# Fitting an antibody to L-dopachrome isomerase

The antibody in this tutorial covers parts of two helices and several neighbouring loops on L-dopachrome isomerase from Gammaproteobacteria. This surface mixes small side chains with charged groups and aromatic rings. Every structure and outcome here comes from computation, and none from a binding experiment.

Target sequence: MPYLNITTNQSVTDENALLKAASKTVASASGKPESYVMIRLNHNVAMSFAGSTDPAAILDYRSLGLPADRKAFSDALCTLIEQQIGVSGSRTYISMTDSERQNWGWDHSTF

Starting antibody Fv: VH: QVQLVQSGAEVKKPGASVKVSCKAFGYTFTSYNIHWVRQAPGQGLEWVGWIYPGTALTNYAQKFQGRVTMTRDTSISTAYMELSRLRSDDTAVYYCARLDDATASLDIWGQGTMVTVSS VL: DIQMTQSPSSVSASVGDRVTIACRASESVHTVLNWYQQRPGKAPQLLIYAASRLHSGVPSRFSGSGSGTDFTLTINSLQPEDFATYYCQQFFEGPYTFGGGTKLEIK

Folding the sequences together gives this model.
Amino acid sequence: MPYLNITTNQSVTDENALLKAASKTVASASGKPESYVMIRLNHNVAMSFAGSTDPAAILDYRSLGLPADRKAFSDALCTLIEQQIGVSGSRTYISMTDSERQNWGWDHSTF
Amino acid sequence: QVQLVQSGAEVKKPGASVKVSCKAFGYTFTSYNIHWVRQAPGQGLEWVGWIYPGTALTNYAQKFQGRVTMTRDTSISTAYMELSRLRSDDTAVYYCARLDDATASLDIWGQGTMVTVSS
Amino acid sequence: DIQMTQSPSSVSASVGDRVTIACRASESVHTVLNWYQQRPGKAPQLLIYAASRLHSGVPSRFSGSGSGTDFTLTINSLQPEDFATYYCQQFFEGPYTFGGGTKLEIK
Repeated sequence: MPYLNITTNQSVTDENALLKAASKTVASASGKPESYVMIRLNHNVAMSFAGSTDPAAILDYRSLGLPADRKAFSDALCTLIEQQIGVSGSRTYISMTDSERQNWGWDHSTF
Repeated sequence: QVQLVQSGAEVKKPGASVKVSCKAFGYTFTSYNIHWVRQAPGQGLEWVGWIYPGTALTNYAQKFQGRVTMTRDTSISTAYMELSRLRSDDTAVYYCARLDDATASLDIWGQGTMVTVSS
Repeated sequence: DIQMTQSPSSVSASVGDRVTIACRASESVHTVLNWYQQRPGKAPQLLIYAASRLHSGVPSRFSGSGSGTDFTLTINSLQPEDFATYYCQQFFEGPYTFGGGTKLEIK
């Protein structure tokens, strides 16, 4: 049920490696089963942050519940982005959205 | 071979603290969460919390918030659980176990560490 | 928190018997449910994950079934080494709670 949508103005050469690393990081850092983790990647997107088109990223995270320590979760995700894409945490936004079970559809039903 | 080896038994007085270690062998320590689970004598299993050794991110059961601290030292592939302000009902065997994300299950367990709290 | 209820709390059986152990969750955990075996004086060991998938090296006489809130562990043709305590655990939502255990004793 965790969904992470990664958007960046940088080019990602090995998309599969990034998707795998992100899936593992989200599962480990959220404590959620990896079999329910979905990762989406949008790269080479036109972006500006603070009036600059320098390397930037935004992460949209949605899940059934959010980590109790959101600061540490933000750190884990920023580390992933720094290591895999090379975008500084100072130019990375992370939006976290908590969803209720009935608002998540899956397999012809809800959670 | 993959294994977790825990520190030896501890006897403590009420109000003291205990720190249990859990050393990992045979796998990439930073890639798997370590869960801590305790078992009072004659009782069932109780989940204490987990640590993600890659970033030291932790999650604790509400019952232990403010008394438990989970840490790790990646240079020696070792996780730690420290429990403070001990009381007699903290007497238990404390296990560490590795979480396999792909199966969402605790697939490797340490041998357990008995912690006895008595006056 | 999701409460896990096991029944029975204990059962006596003979070698060769078929035993069924139940686990009920207070709210749906879908199939994210594990079974562990704990022999006296030993650490728990994983038997079943994802409700029905056997962990590597687990004998085929063990099986698991169920989804949602109702789950079953079945042991066909009990062996002497199967006399232990069995725990279910949900891993869908933290805290990752265990059932109270079912002690399987030799008759």

Binder residues are marked HC (heavy chain) or LC (light chain), and unmarked residues belong to the target. Numbering runs sequentially along each chain rather than following an antibody scheme. Each round alters the working design, the best so far, and is compared with it.

## Round 1

What does LC p.His30Asn / LC p.Glu93Asp do, given that the histidine lies against target Trp106 and Phe111 and the glutamate forms a salt bridge with Arg101?

Predicted binding is greatly reduced, and no reliable complex emerges. The smaller replacements may fall short of the aromatic rings and the arginine, though their effects cannot be separated.

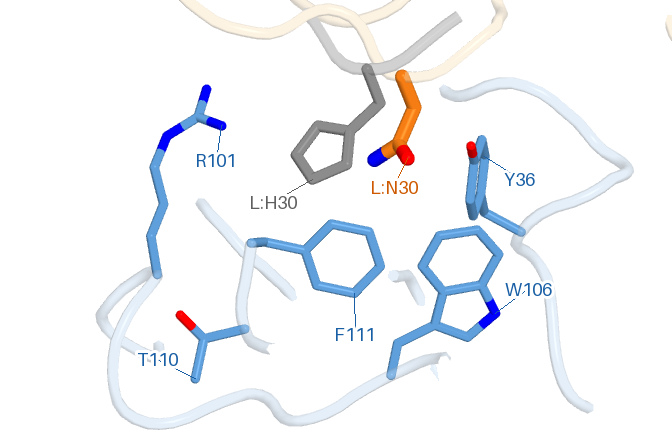
LC p.His30Asn is shown with the old side chain in gray, the new in orange, and target residues including Trp106 and Phe111 in blue. These views use one predicted model apiece and draw its polar contacts as dashes; the text goes by what most predictions agree on, which may be fewer bonds.

## Round 2

HC Ala102 grazes target Glu34, while LC Glu93 pairs with Arg101. How does HC p.Ala102Arg / LC p.Glu93Ile fare?

It underperforms in silico, leaving the binding geometry uncertain. Isoleucine cannot form the salt bridge, which may be the cost, but the bulky new arginine could also contribute.

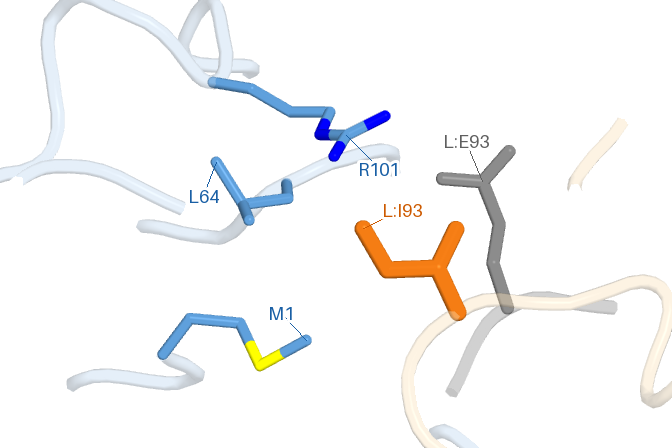
LC p.Glu93Ile appears with target Met1, Leu64 and Arg101.

## Round 3

HC Asn33 hydrogen-bonds to the backbone of target Ser28. HC Asp101 forms a salt bridge with Lys24, touches Ala27, and hydrogen-bonds to Ser28 and the Glu34 backbone. What follows from HC p.Asn33Leu / HC p.Asp101Tyr?

The pair is predicted to be severely damaging. The antibody cannot be placed reliably, perhaps because two larger side chains crowd the helix and disrupt its polar contacts.

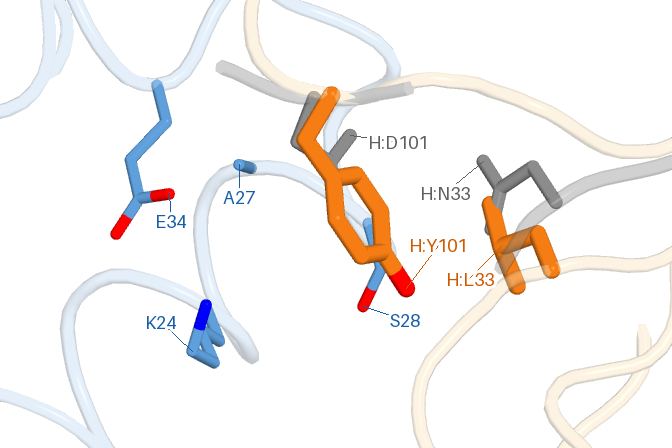
HC p.Asn33Leu / HC p.Asp101Tyr is drawn with target Lys24, Ala27, Ser28 and Glu34.

## Round 4

What about HC p.Asp101Glu / LC p.Phe92Met, which lengthens the acid facing target Lys24 and replaces a ring touching Met1, Arg101 and Phe111?

This is expected to reduce affinity sharply, and it yields no dependable structure. Charge and hydrophobic character are conserved, so shape probably matters at one or both sites.

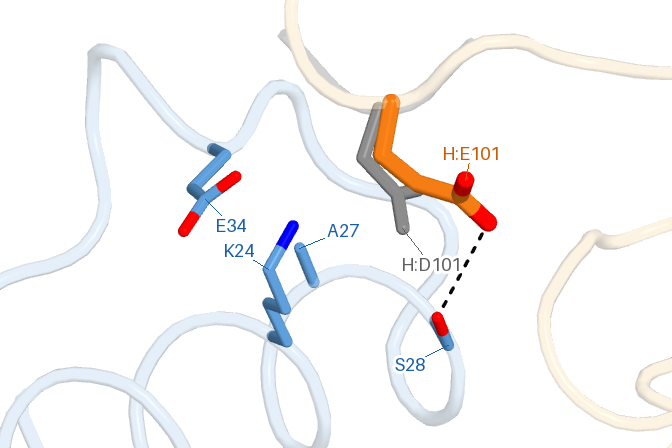
HC p.Asp101Glu appears with target Lys24, Ala27, Ser28 and Glu34.

## Round 5

Target Lys24 has a hydrogen bond to the HC Ser31 backbone and a salt bridge to HC Asp101. What happens with HC p.Ser31Gly / HC p.Asp101Val?

Predicted binding is essentially unchanged, so the working design stands. Glycine keeps the backbone bond. Valine rests against Ala27, Ser28 and Glu34 and retains the main-chain bond to Glu34, so its packing may offset the lost polar contacts.

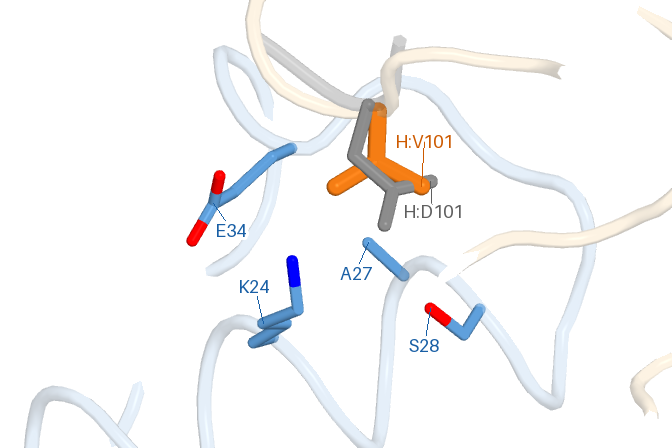
HC p.Asp101Val is shown among target Lys24, Ala27, Ser28 and Glu34.

## Round 6

HC Asn33, in CDR-H1, both leans on target Ser28 and bonds to its backbone. What is the effect of HC p.Asn33Ser alone?

It is expected to hurt badly, and the model finds no convincing arrangement. Serine is also polar but may be too short to reach that backbone, suggesting a specific need for asparagine's amide.

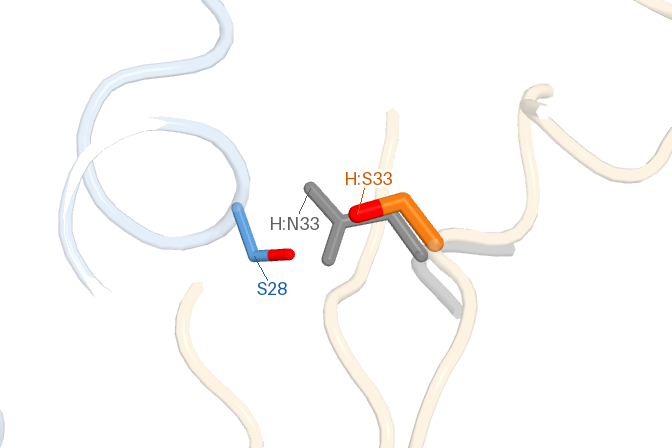
HC p.Asn33Ser is drawn beside target Ser28.

## Round 7

How does LC p.Phe92Ile perform, replacing the CDR-L3 ring that meets target Met1, Arg101 and Phe111?

It underperforms by a wide margin in silico, with no trustworthy contacts to inspect. A branched aliphatic chain probably cannot reproduce the broad, flat face that phenylalanine offers these residues.

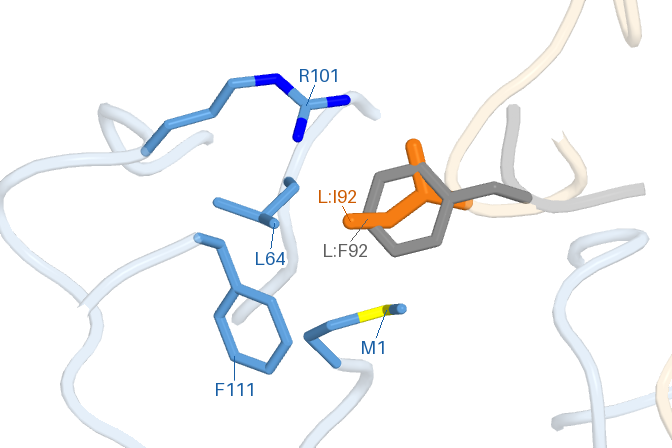
LC p.Phe92Ile appears with target Met1, Leu64, Arg101 and Phe111.

## Round 8

HC Asp101 makes polar contacts with target Lys24, Ser28 and Glu34, and LC His30 touches Trp106 and Phe111. Where does HC p.Asp101Val / LC p.His30Tyr lead?

The pair is expected to enhance affinity, and both substitutions enter the working design. Valine sits as in round 5 and tyrosine meets the same two rings, while LC Ser28 loses a backbone bond to Arg101. Better aromatic packing is a plausible reason, since valine brings no net gain in round 5, but neither substitution is tested alone.

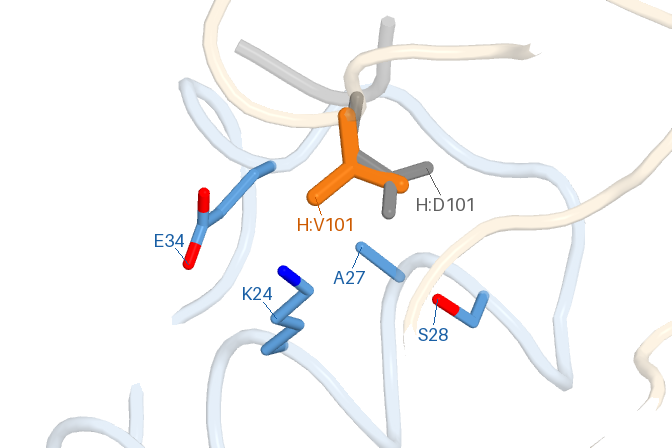
HC p.Asp101Val is drawn with target Lys24, Ala27, Ser28 and Glu34.

## Round 9

In CDR-H2, HC Thr55 touches target Ala76, and HC Leu57 touches Ala29, Asp69 and Ala72. What does HC p.Thr55Ile / HC p.Leu57Val change?

The pair is predicted to be tolerated, without a clear gain, and is not kept. Isoleucine still meets Ala76, while the shorter valine reaches only Ala72. Both substitutions may be neutral, or their effects may cancel.

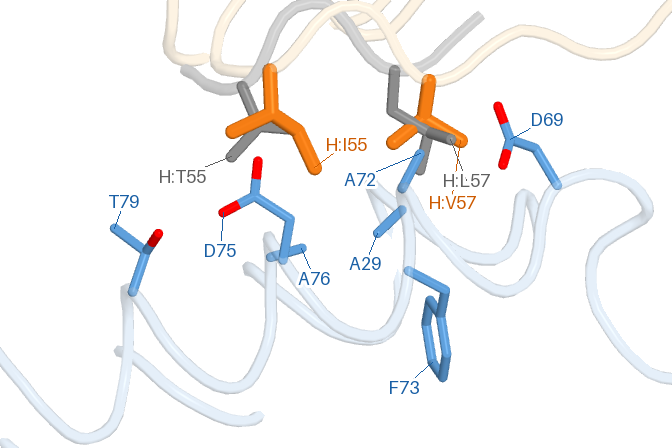
HC p.Thr55Ile / HC p.Leu57Val appears with target residues including Ala29, Asp69, Ala72 and Ala76.

## Round 10

HC Leu57 spans target Ala29, Asp69 and Ala72, whereas LC Phe91 only brushes Pro33. What comes of HC p.Leu57Met / LC p.Phe91Ile?

Predicted binding is much reduced, and the complex is poorly defined. Flexible methionine may fit less snugly than leucine, or the branched isoleucine may disturb CDR-L3.

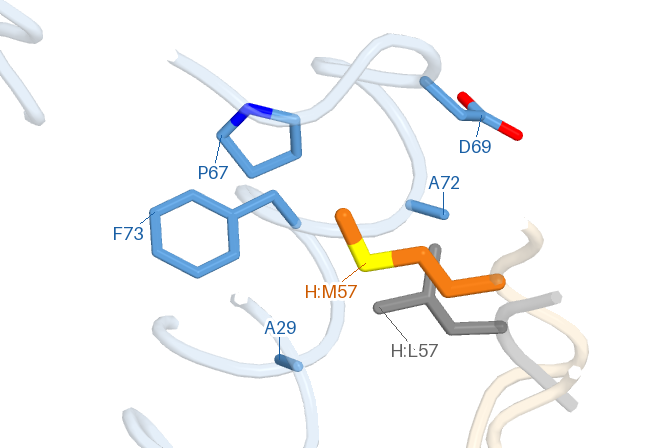
HC p.Leu57Met is shown with target Ala29, Pro67, Asp69, Ala72 and Phe73.

## Round 11

LC Phe92 now contacts target Met1 and Phe111, and LC Tyr96 hydrogen-bonds to the Gly31 backbone. How does the design respond to LC p.Phe92Val / LC p.Tyr96Trp?

The combination is predicted to be highly damaging and gives no settled binding mode. Losing the phenylalanine ring echoes round 7, and tryptophan's lack of a hydroxyl may add to the cost.

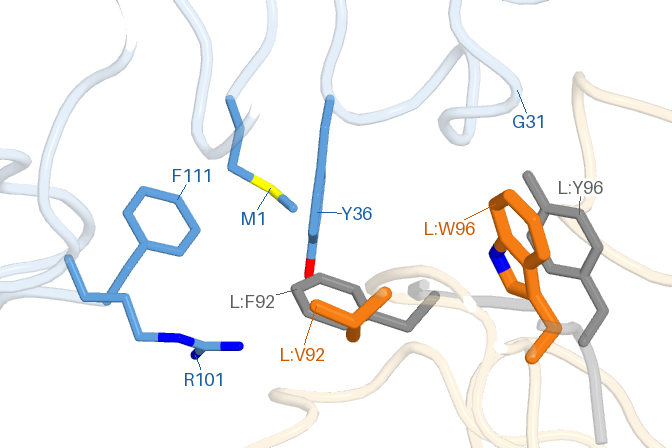
LC p.Phe92Val / LC p.Tyr96Trp is drawn with target Met1, Gly31, Tyr36, Arg101 and Phe111.

## Round 12

What happens when HC p.Thr55Pro replaces the threonine resting on target Ala76?

This variant outperforms the working design in silico and takes its place. Proline touches the same alanine, so the contacts do not explain the gain. A compact nonpolar residue may suit this spot, or proline may steady the loop.

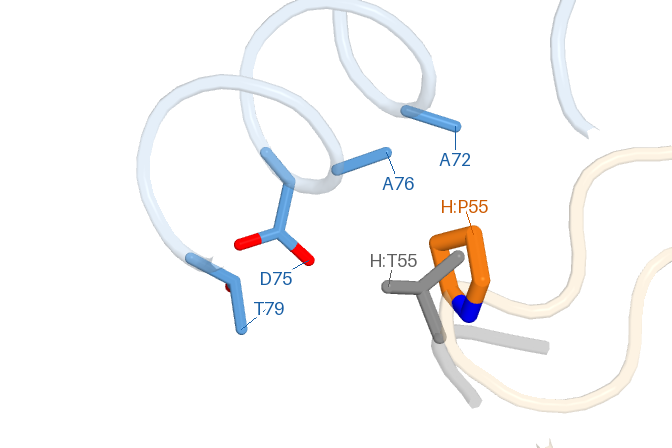
HC p.Thr55Pro appears with target Ala72, Asp75, Ala76 and Thr79.

## Round 13

With HC Pro55 against target Ala76 and HC Ala102 just reaching Glu34, what does HC p.Pro55Thr / HC p.Ala102Thr do?

It is expected to hurt, so proline stays. HC Thr55 touches Asp75 and Ala76, HC Thr102 hydrogen-bonds to Lys24 and Glu34, and HC Tyr52 loses contact with Ala29. Reversing round 12 probably contributes, and the new hydrogen bonds may not repay the cost of displacing water.

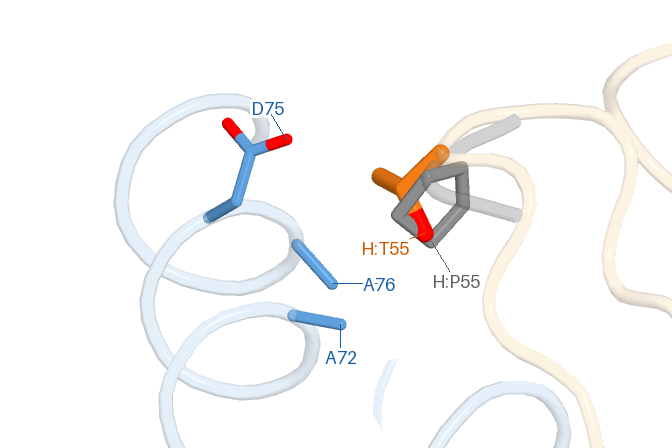
HC p.Pro55Thr is shown with target Ala72, Asp75 and Ala76.

## Round 14

LC Phe91 makes only glancing contact with target Pro33. How does LC p.Phe91Met fare?

Predicted binding is about the same, and the substitution is not adopted. Methionine also just skims Pro33, suggesting that this position does not require a ring.

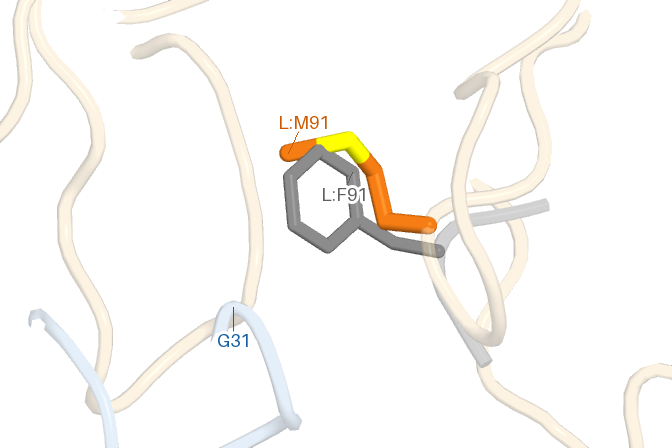
LC p.Phe91Met is drawn near target Gly31.

## Round 15

HC Pro55 sits on target Ala76, while LC Arg53, in CDR-L2, has no consistent target partner. What results from HC p.Pro55Val / LC p.Arg53Ser?

The pair is predicted to be advantageous, and both substitutions are carried forward. Valine touches Asp75 as well as Ala76, serine finds no lasting contact, and HC Tyr52 loses touch with Ala29. Valine may cover the helix better, but an indirect effect of removing the arginine cannot be excluded.

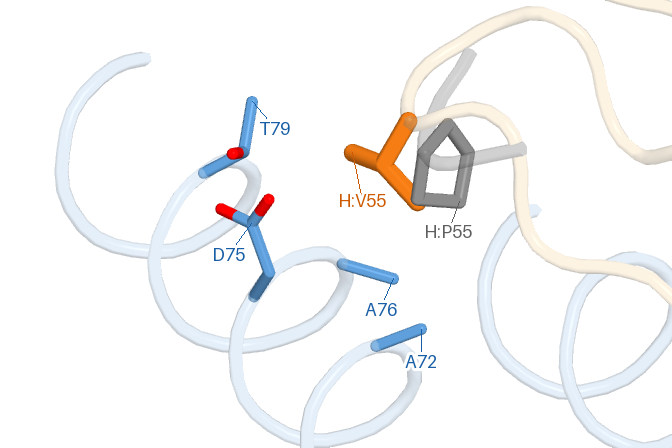
HC p.Pro55Val appears with target Ala72, Asp75, Ala76 and Thr79.

## Round 16

HC Ser31 now only grazes target Lys24 and Ser28. What does HC p.Ser31Gly do by itself?

It is predicted to be tolerated with no real benefit, so serine remains. Glycine makes a backbone hydrogen bond to Lys24, and the serine side chain appears to contribute little.

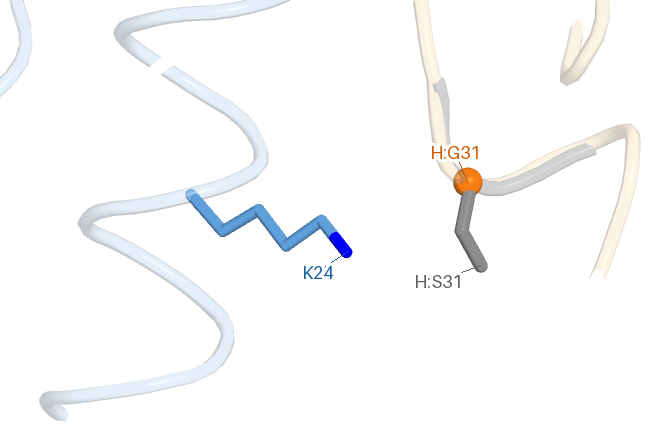
HC p.Ser31Gly is shown beside target Lys24.

## Round 17

HC Trp50 covers target Ala29 and Gly31, and LC Val32 touches Pro33. What is the effect of HC p.Trp50Gln / LC p.Val32Tyr?

The pair is expected to reduce affinity greatly and is dropped. Glutamine scarcely reaches Gly31, and HC Val101 loses Ser28. Tyrosine meets Pro33 and Tyr36 and hydrogen-bonds to Ser35, while HC Tyr52 regains Ala29 and LC Phe92 adds Tyr36 and Arg101. Losing the broad tryptophan ring may outweigh these additions, or the tyrosine may shift the fit unfavorably.

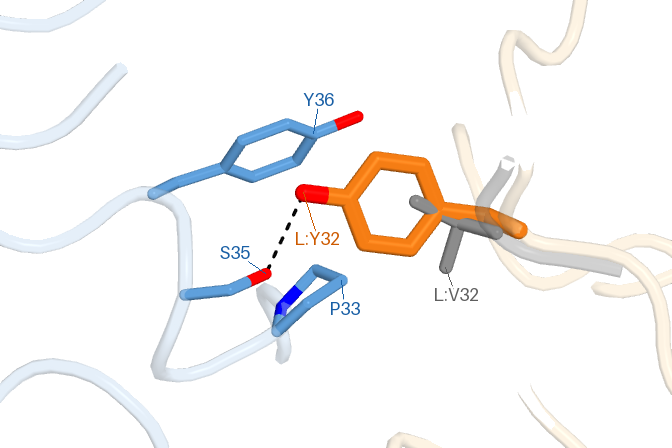
LC p.Val32Tyr is drawn with target Pro33, Ser35 and Tyr36.

## What the predictions favor

The best design is the one from round 15, which far outperforms the start in silico. It carries HC p.Thr55Val / HC p.Asp101Val / LC p.His30Tyr / LC p.Arg53Ser, and its interface is modelled with confidence.

Final sequence: VH: QVQLVQSGAEVKKPGASVKVSCKAFGYTFTSYNIHWVRQAPGQGLEWVGWIYPGVALTNYAQKFQGRVTMTRDTSISTAYMELSRLRSDDTAVYYCARLDVATASLDIWGQGTMVTVSS VL: DIQMTQSPSSVSASVGDRVTIACRASESVYTVLNWYQQRPGKAPQLLIYAASSLHSGVPSRFSGSGSGTDFTLTINSLQPEDFATYYCQQFFEGPYTFGGGTKLEIK

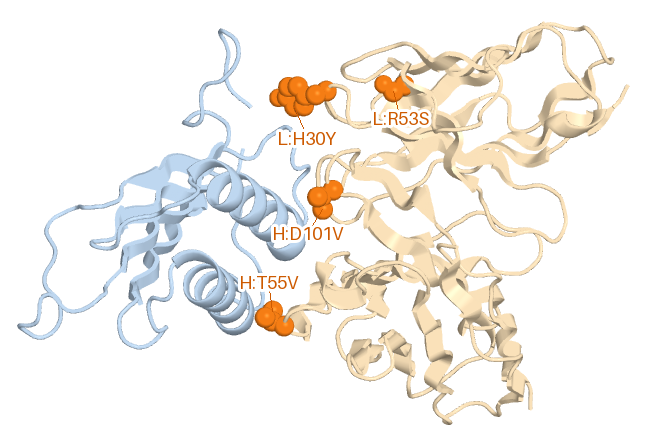
The final complex shows the target in pale blue, the binder in pale orange, and side chains that differ from the start as orange spheres.

Along the target's stretch from Lys24 to Glu34, the predictions favor close packing and hydrogen bonds to the backbone. HC Asn33 bonds to Ser28, LC Tyr96 to Gly31, and the main chain of HC Val101 to Glu34. HC Trp50 and HC Tyr52 lay rings over small residues, while compact HC Ala104 and LC Val32 meet Pro33.

Around Ala72 and Ala76, they favor modest nonpolar side chains, as in HC Val55 and HC Leu57. Around Met1, Trp106 and Phe111, they favor the aromatics LC Tyr30 and LC Phe92, with acidic LC Glu93 facing Arg101.

The clearest changes to avoid are shortening HC Asn33 and removing the ring of LC Phe92. Paired substitutions also argue, less directly, against longer side chains at HC position 101 and against replacing HC Trp50 or LC Glu93. In these models, a close fit appears to count for more than extra contacts.